User: A phenylalanine on a loop, beside a stretch of helical surface, marks the site on this target, a phage-like protein from Bacillota.

The target is: MEIVLKINGKDKTYTAGFISARMVRRTIEVSKEVNFDNILPEELDKLMDYIVELFGNQFTRDELYDGLASKDLIPTITKCINEVVGEVSSVTAGEGKNE

The starting nanobody is: QVQLQESGGGLVQPGGSLRLSCAASGFTVSSSYMSWVRQAPGEGREWVSSIMSRAGYIYYADSVKGRFTIARDNVKNTLYLLMDSLKSDDTAVYYCARWEVDDDTQLVFYWGQGTQVTVSS

A model of the two together, with the target as the first chain:
């Protein structure tokens, strides 16, 4: 997955190609800890730290906050979570409940 | 009891459109994390689109962005996928899914049985 940040007035693209088991665990944790119906500032910080870690610390939390356009903040969080969840569902096929 | 049932698949020509439906029972679609997932012949599952929580945060995979629209109807408790500008690469079984993190902090998925979409000239 990719993210584009404005760094020093220029667009920089970062890639997170490998999703570690640690990042699956982190995705589950933030999904439990954050109330997506009403995201509080400290919860937003947790989500930003999560994205920084997902991208292997290639940028800082401040660079992420400053490099994302405001309109892209929620879509970026949503994309990151869903792409990891999609990876998990692909490798854990048949784990869900259909009743 | 959670149940999901997809419908609306079929055979369509390239450039055509379809609307998939996912009737849900045992939970409320509008407050859940809901997704459309597809599996093409001989391939793994592809996470196509999601709508998350009451706030309705929406995700699209790059392969469908701008062509597909996810929506939900609170009165009918139904999830939709409106597919426009269909291509042969869109041929797949489409599944409706609900997912959550349960009380034991485990990621849990609930799947429908799927509906076939075939895009062929």
């Amino acid at each position: 997955m990719e993210i584009v940040l404005k760094i020093n007035g220029k667009d920089k693209t970062y890639t997170a190609g490998f999703i570690s088991a640690r990042m699956v665990r982190r995705t589950i944790e933030v999904s439990k800890e954050v109330n997506f119906d009403n995201i509080l500032p400290e919860e937003l910080d947790k989500l930003m730290d999560y994205i920084v870690e997902l991208f292997g610390n290639q940028f800082t939390r401040d660079e992420l906050y400053d490099g994302l356009a405001s309109k892209d903040l929620i879509p970026t969080i949503t994309k990151c979570i869903n792409e990891v969840v999609g990876e998990v569902s692909s490798v854990t096929a048949g784990e869900g409940k259909n009743e | 009891q959670v149940q999901l049932q997809e419908s609306g698949g079929g055979l369509v020509q390239p450039g055509g459109s379809l609307r998939l439906s996912c009737a849900a029972s045992g939970f409320t679609v509008s407050s859940s994390y809901m997704s459309w997932v597809r599996q093409a012949p001989g391939e793994g599952r592809e996470w196509v689109s999601s709508i998350m929580s009451r706030a309705g945060y929406i995700y699209y995979a790059d392969s469908v962005k701008g062509r597909f629209t996810i929506a939900r109807d609170n009165v009918k408790n139904t999830l939709y996928l409106l597919m426009d500008s269909l291509k042969s690469d869109d041929t797949a079984v489409y599944y409706c899914a609900r997912w959550e993190v349960d009380d034991d902090t485990q990621l849990v998925f609930y799947w429908g049985q799927g509906t076939q979409v075939t895009v062929s000239s």

How do they meet?

Reply: Every structure here is a computer model, and every effect on binding is predicted from such models, not measured. Numbering runs sequentially along each chain, with no antibody scheme. The binder's CDR2 meets the target loop at F36 and D37, its W47 and S50 hydrogen-bond to target N82, and CDR3 covers target I28, K32 and V85.

User: Binder S53, in CDR2, hydrogen-bonds to target D37. What does S53I do?

Reply: Predicted affinity falls sharply, and no reliable pose emerges. Isoleucine cannot donate that bond and probably crowds the carboxylate.

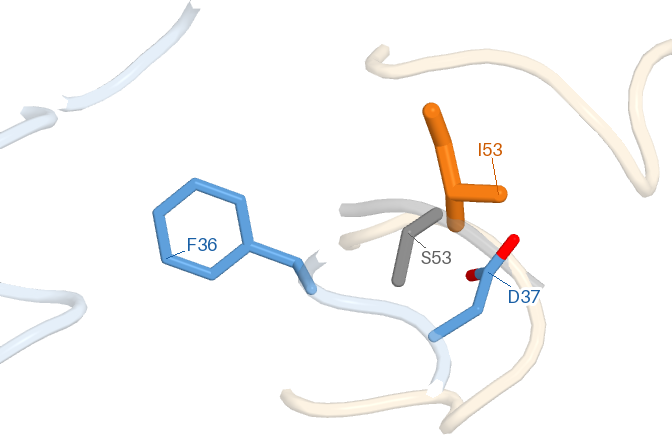
S53I laid onto the earlier pose near target F36 and D37, with the old side chain gray, the new orange and target residues blue. Throughout, dashed lines are the polar contacts of just the one model drawn; a bond that most other predictions lack is treated as absent in the text.

User: And S53T, at the same contact?

Reply: It also ranks far worse. Threonine rests against target F36 but loses the D37 bond, and binder Y57 loses its hold on F36. Both substitutions branch close to the backbone, suggesting there is room only for something as small as serine.

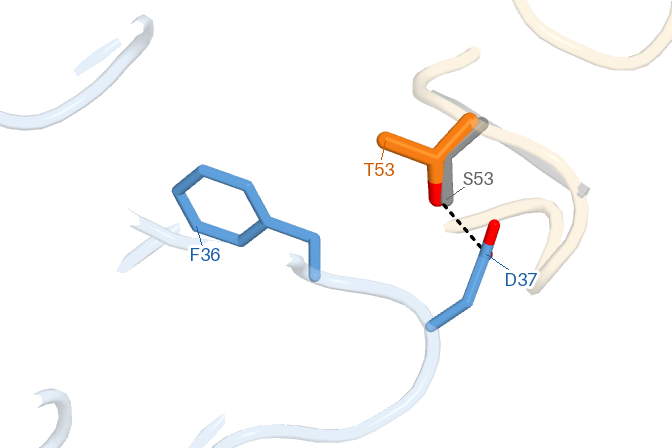
S53T beside target F36 and D37.

User: Binder I58, in CDR2, only grazes target T78. What about I58V?

Reply: The variant scores far below the start and has no dependable pose. So faint a contact does not explain the loss.

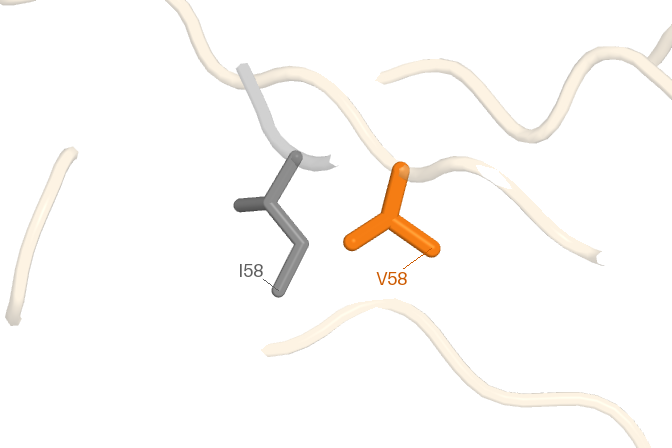
I58V, with no target residue close enough to draw.

User: In CDR1, binder Y33 brushes target S31 and F36. How does Y33P fare?

Reply: It ranks far worse, with no settled placement. Proline removes both the aromatic ring and a backbone NH, which may distort the end of CDR1.

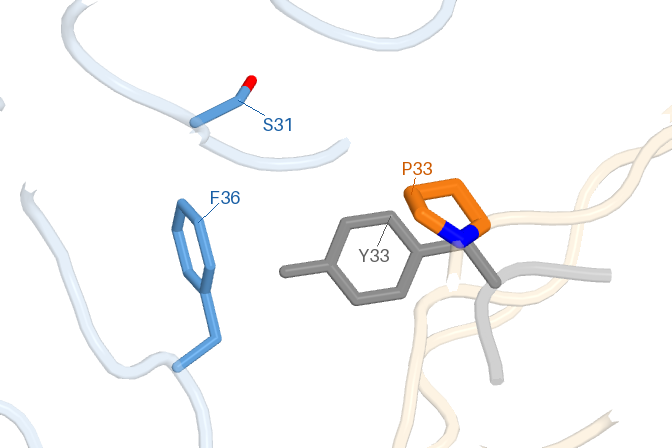
Y33P near target S31 and F36.

User: Binder W99, in CDR3, lies against target V85. What happens with W99V?

Reply: It is predicted to be very harmful, and the complex becomes uncertain. Valine probably leaves much of the indole's space empty.

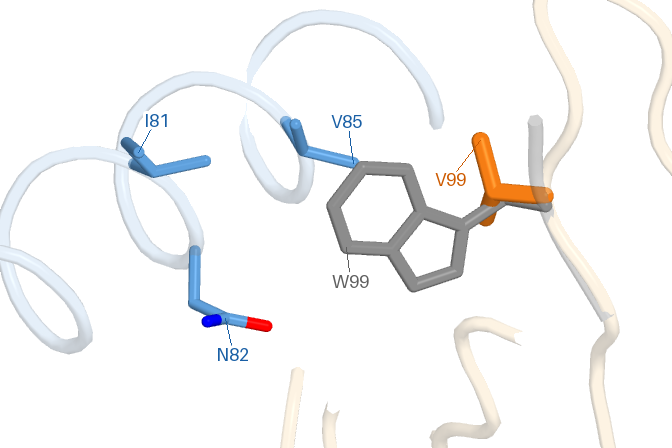
W99V laid onto the earlier pose near target I81, N82 and V85.

User: Binder S50, in CDR2, hydrogen-bonds to target N82. What does S50N do?

Reply: Predicted affinity falls steeply, leaving no trustworthy pose. Asparagine can hydrogen-bond too, but may be too long for this spot.

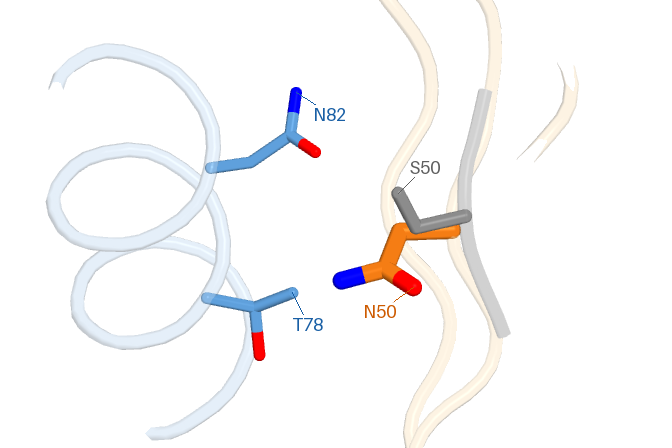
S50N near target T78 and N82.

User: Back at binder W99, over target V85, what about W99M?

Reply: That scores far below the start, without a clear binding mode. A flexible hydrophobic chain apparently cannot replace a broad, rigid ring.

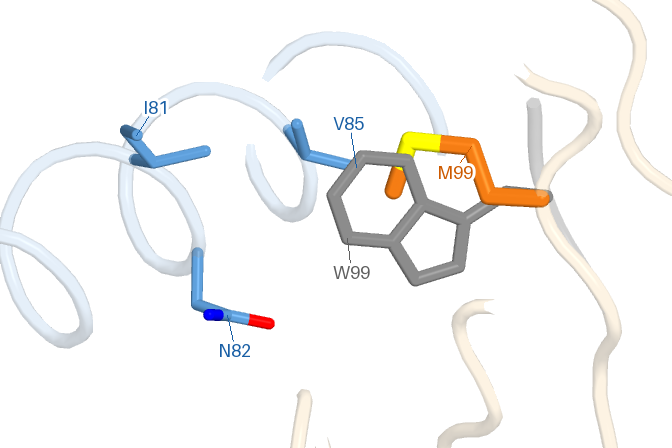
W99M laid onto the earlier pose near target I81, N82 and V85.

User: And W99Y at that contact?

Reply: It ranks far worse as well and cannot be placed reliably. Aromatic character alone seems insufficient, so the indole's size and shape may matter.

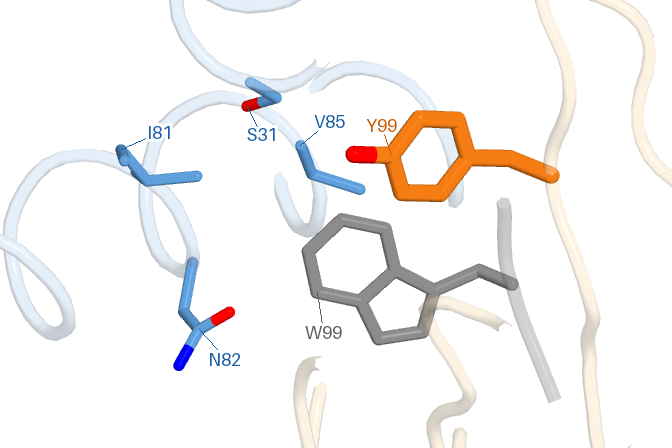
W99Y among target S31, I81, N82 and V85.

User: Binder T105, in CDR3, hardly reaches target I28 and K32. What does T105Y do?

Reply: Predicted affinity rises, and this becomes the working design. Tyrosine lies across target I28, E29, K32 and E33 and hydrogen-bonds to E33. Elsewhere, binder D103 gains a salt bridge to target K32 and binder Y33 settles against target F36, while contacts with target A93 and K97 are lost. The ring likely helps by covering helix surface beyond threonine's reach.

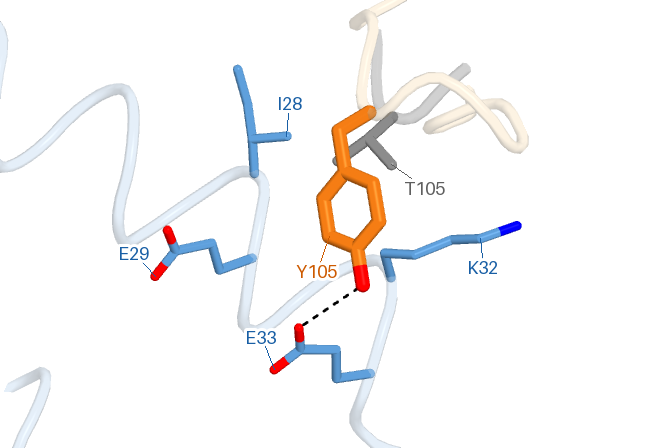
T105Y beside target I28, E29, K32 and E33.

User: Binder W99 now touches target I81 as well as V85. How does W99H fare?

Reply: It scores far below the working design, with no convincing pose. The smaller, more polar ring probably covers these hydrophobic residues poorly.

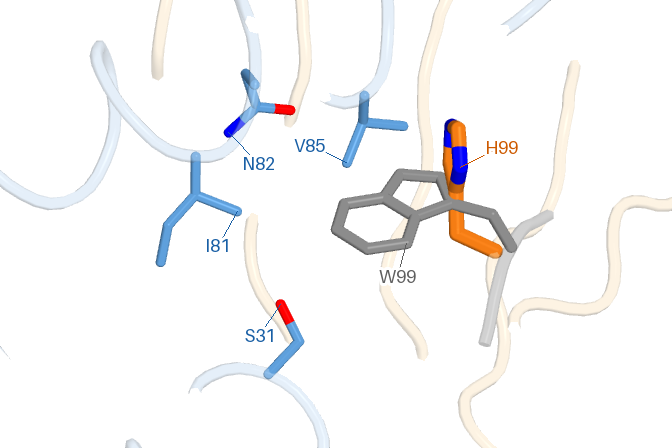
W99H laid onto the earlier pose near target S31, I81, N82 and V85.

User: What about I58Y, where the binder's isoleucine skims target T78?

Reply: It ranks worse. Tyrosine still only skims T78, although binder M52 gains contact with target F36 and binder Y59 a hydrogen bond to target E83. These gains leave the decline unexplained.

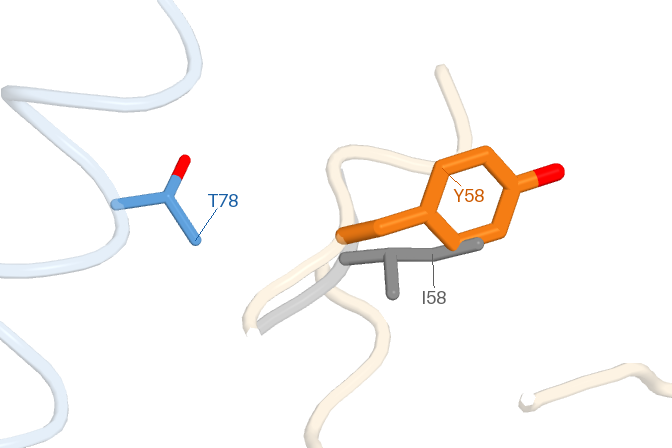
I58Y near target T78.

User: Binder V101, in CDR3, sits against target I28 and K32. What does V101Q do?

Reply: It is predicted to be strongly harmful, and the pose is unresolved. A longer, polar side chain probably suits this close hydrophobic contact badly.

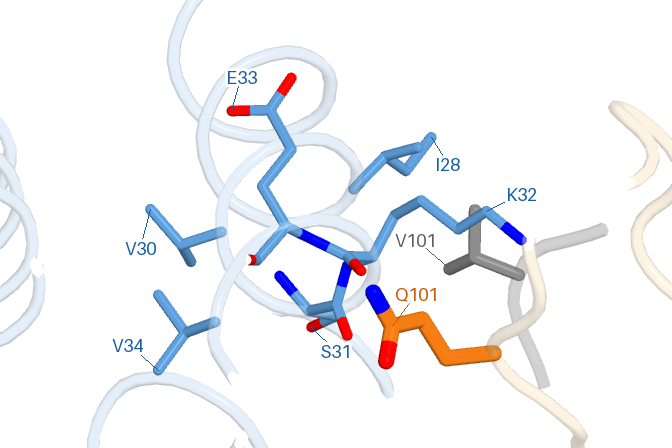
V101Q laid onto the earlier pose near target I28, S31 and K32.

User: And V101I, against the same pair?

Reply: Predicted affinity again falls sharply. Isoleucine keeps both contacts and adds a backbone hydrogen bond to target K32. Some contacts appear elsewhere, but binder W47 leaves target V85 and S89, and binder Y33 leaves target F36. Even one extra carbon may shift how the nanobody sits.

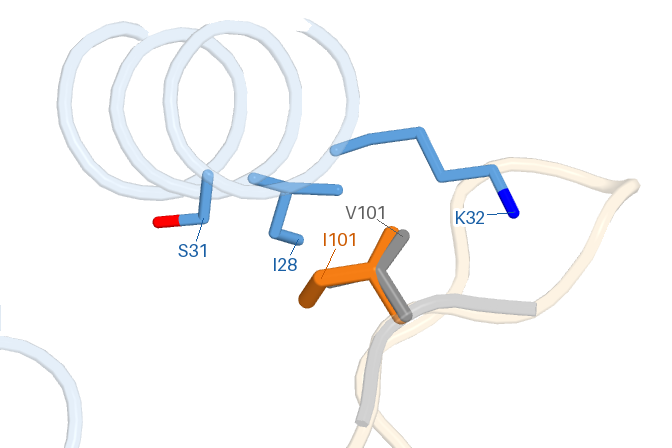
V101I beside target I28, S31 and K32.

User: Binder Y57, in CDR2, hydrogen-bonds to the target's F36 backbone and touches its F36, I39, I74 and T78. What about Y57L?

Reply: It scores above the working design and is carried forward with T105Y. Leucine keeps only the packing against target F36 and I74. Binder Y33 gains a hydrogen bond to the target's S31 backbone, and binder Y110 regains target K97. A compact hydrophobe may let neighbouring residues seat better.

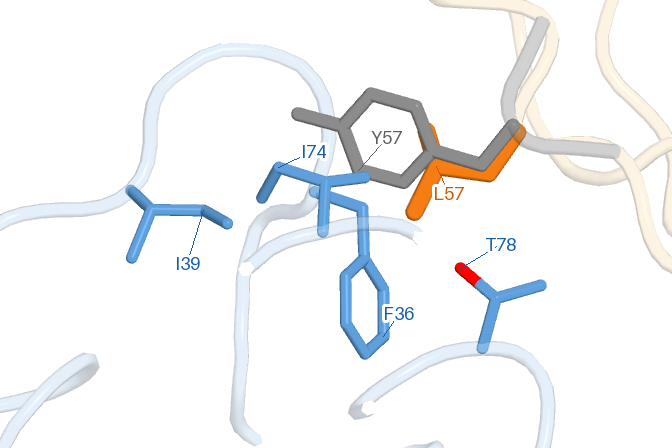
Y57L among target F36, I39, I74 and T78.

User: Binder E100, in CDR3, has no lasting target contact. What does E100S do?

Reply: The variant ranks far worse and lacks a reliable pose. Target contacts offer no explanation, though the glutamate might support the loop's shape.

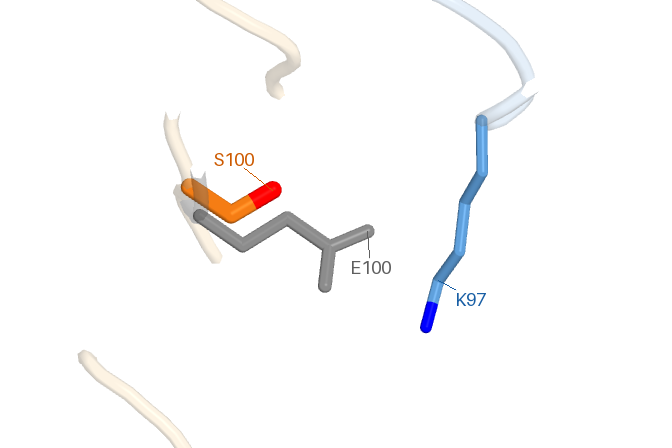
E100S laid onto the earlier pose near target K97.

User: How about I58K, at the binder's glancing contact with target T78?

Reply: Predicted affinity falls a long way, with contacts essentially unchanged. Since valine and tyrosine also lose here, isoleucine may serve the nanobody's own structure.

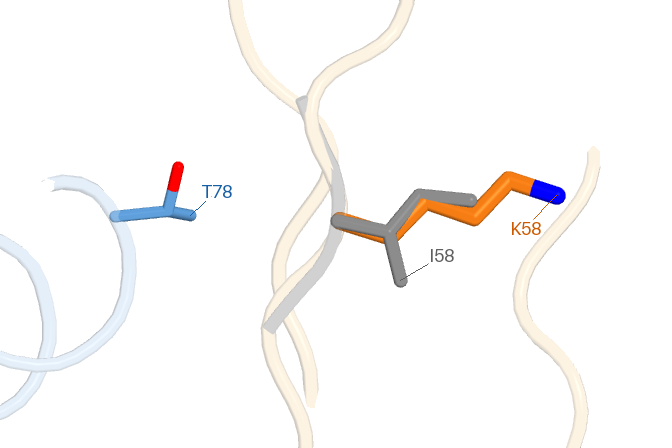
I58K near target T78.

User: Binder Y105 spans target I28, E29, K32 and E33. What happens on reverting it with Y105T?

Reply: It scores far below the working design, and no firm pose remains. The ring's packing and its bond to target E33 appear important with binder L57 present too.

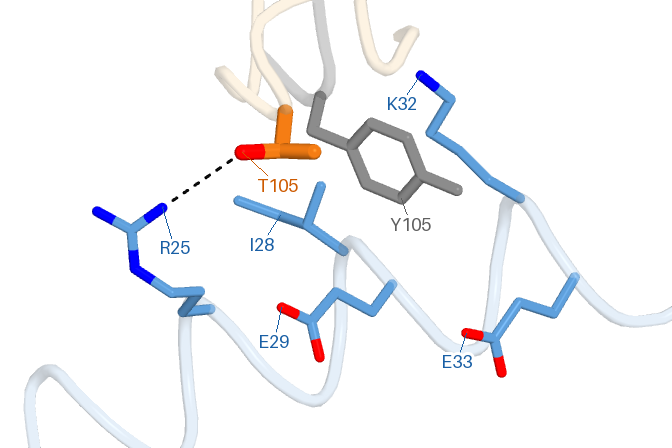
Y105T near target R25, I28, E29, K32 and E33.

User: Next door, binder Q106 lightly touches target E99. What does Q106G do?

Reply: It is predicted to be very harmful. Glycine makes no persistent contact, but so little is lost that added flexibility in CDR3 seems the likelier cause.

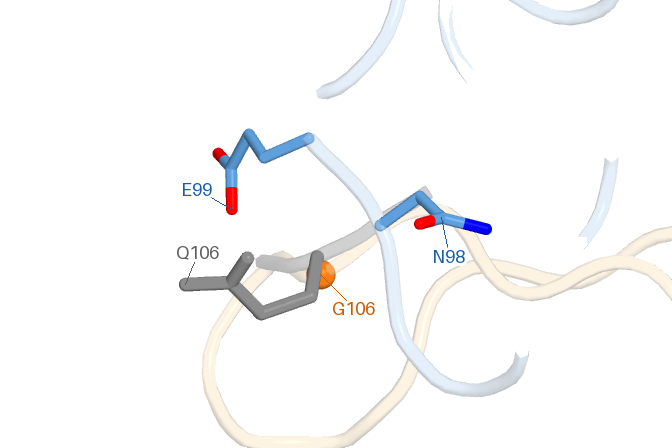
Q106G near target N98 and E99.

User: And Y105D, replacing the binder ring that covers the target helix and bonds to its E33?

Reply: That ranks far worse. Aspartate forms a salt bridge with target K32, but binder D103 loses its own, and hydrogen bonds from binder Y33 to target S31 and binder W47 to target N82 disappear. A charge pair apparently cannot make up for the ring's coverage.

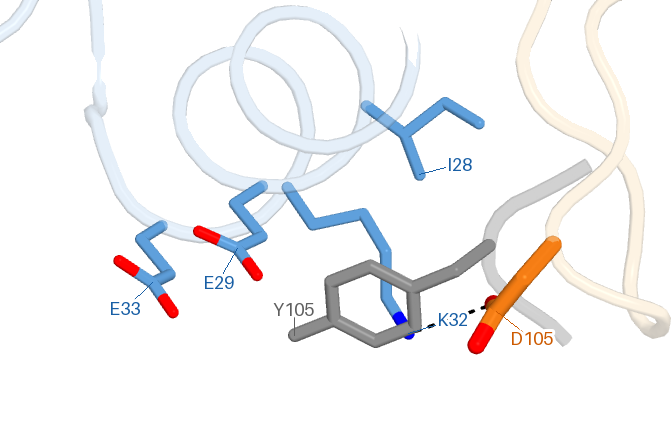
Y105D beside target I28, E29, K32 and E33.

User: Which design comes out best overall?

Reply: Y57L/T105Y, which ranks far better than the start and has a confidently predicted interface.

Its sequence is: QVQLQESGGGLVQPGGSLRLSCAASGFTVSSSYMSWVRQAPGEGREWVSSIMSRAGLIYYADSVKGRFTIARDNVKNTLYLLMDSLKSDDTAVYYCARWEVDDDYQLVFYWGQGTQVTVSS

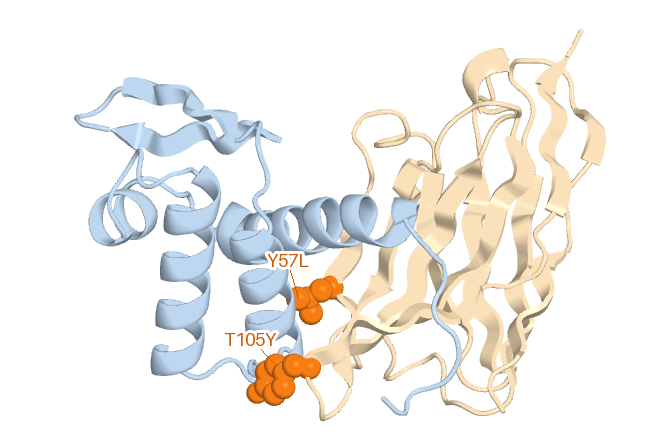
The final complex, with the target pale blue, the binder pale orange and the Y57L/T105Y side chains as orange spheres.

User: What does this target want from a binder?

Reply: The predictions favor tyrosine at binder position 105, covering the target helix from I28 to E33, and compact, hydrophobic leucine at 57, against target F36 and I74. They favor keeping tryptophan at 99 over target V85, valine at 101 against target I28 and K32, and small serines at 50 and 53 to hydrogen-bond with target N82 and D37.

Binder W47, L107, F109 and W111 supply hydrophobic cover around target V85 to S89, and binder D103 pairs with target K32, though no variant tests these positions.

The predictions argue against extra bulk at binder positions 50, 53 and 101, smaller side chains at 99 and 105, proline at 33 and glycine at 106. They also favor leaving binder I58 and E100 alone, however little those residues touch the target.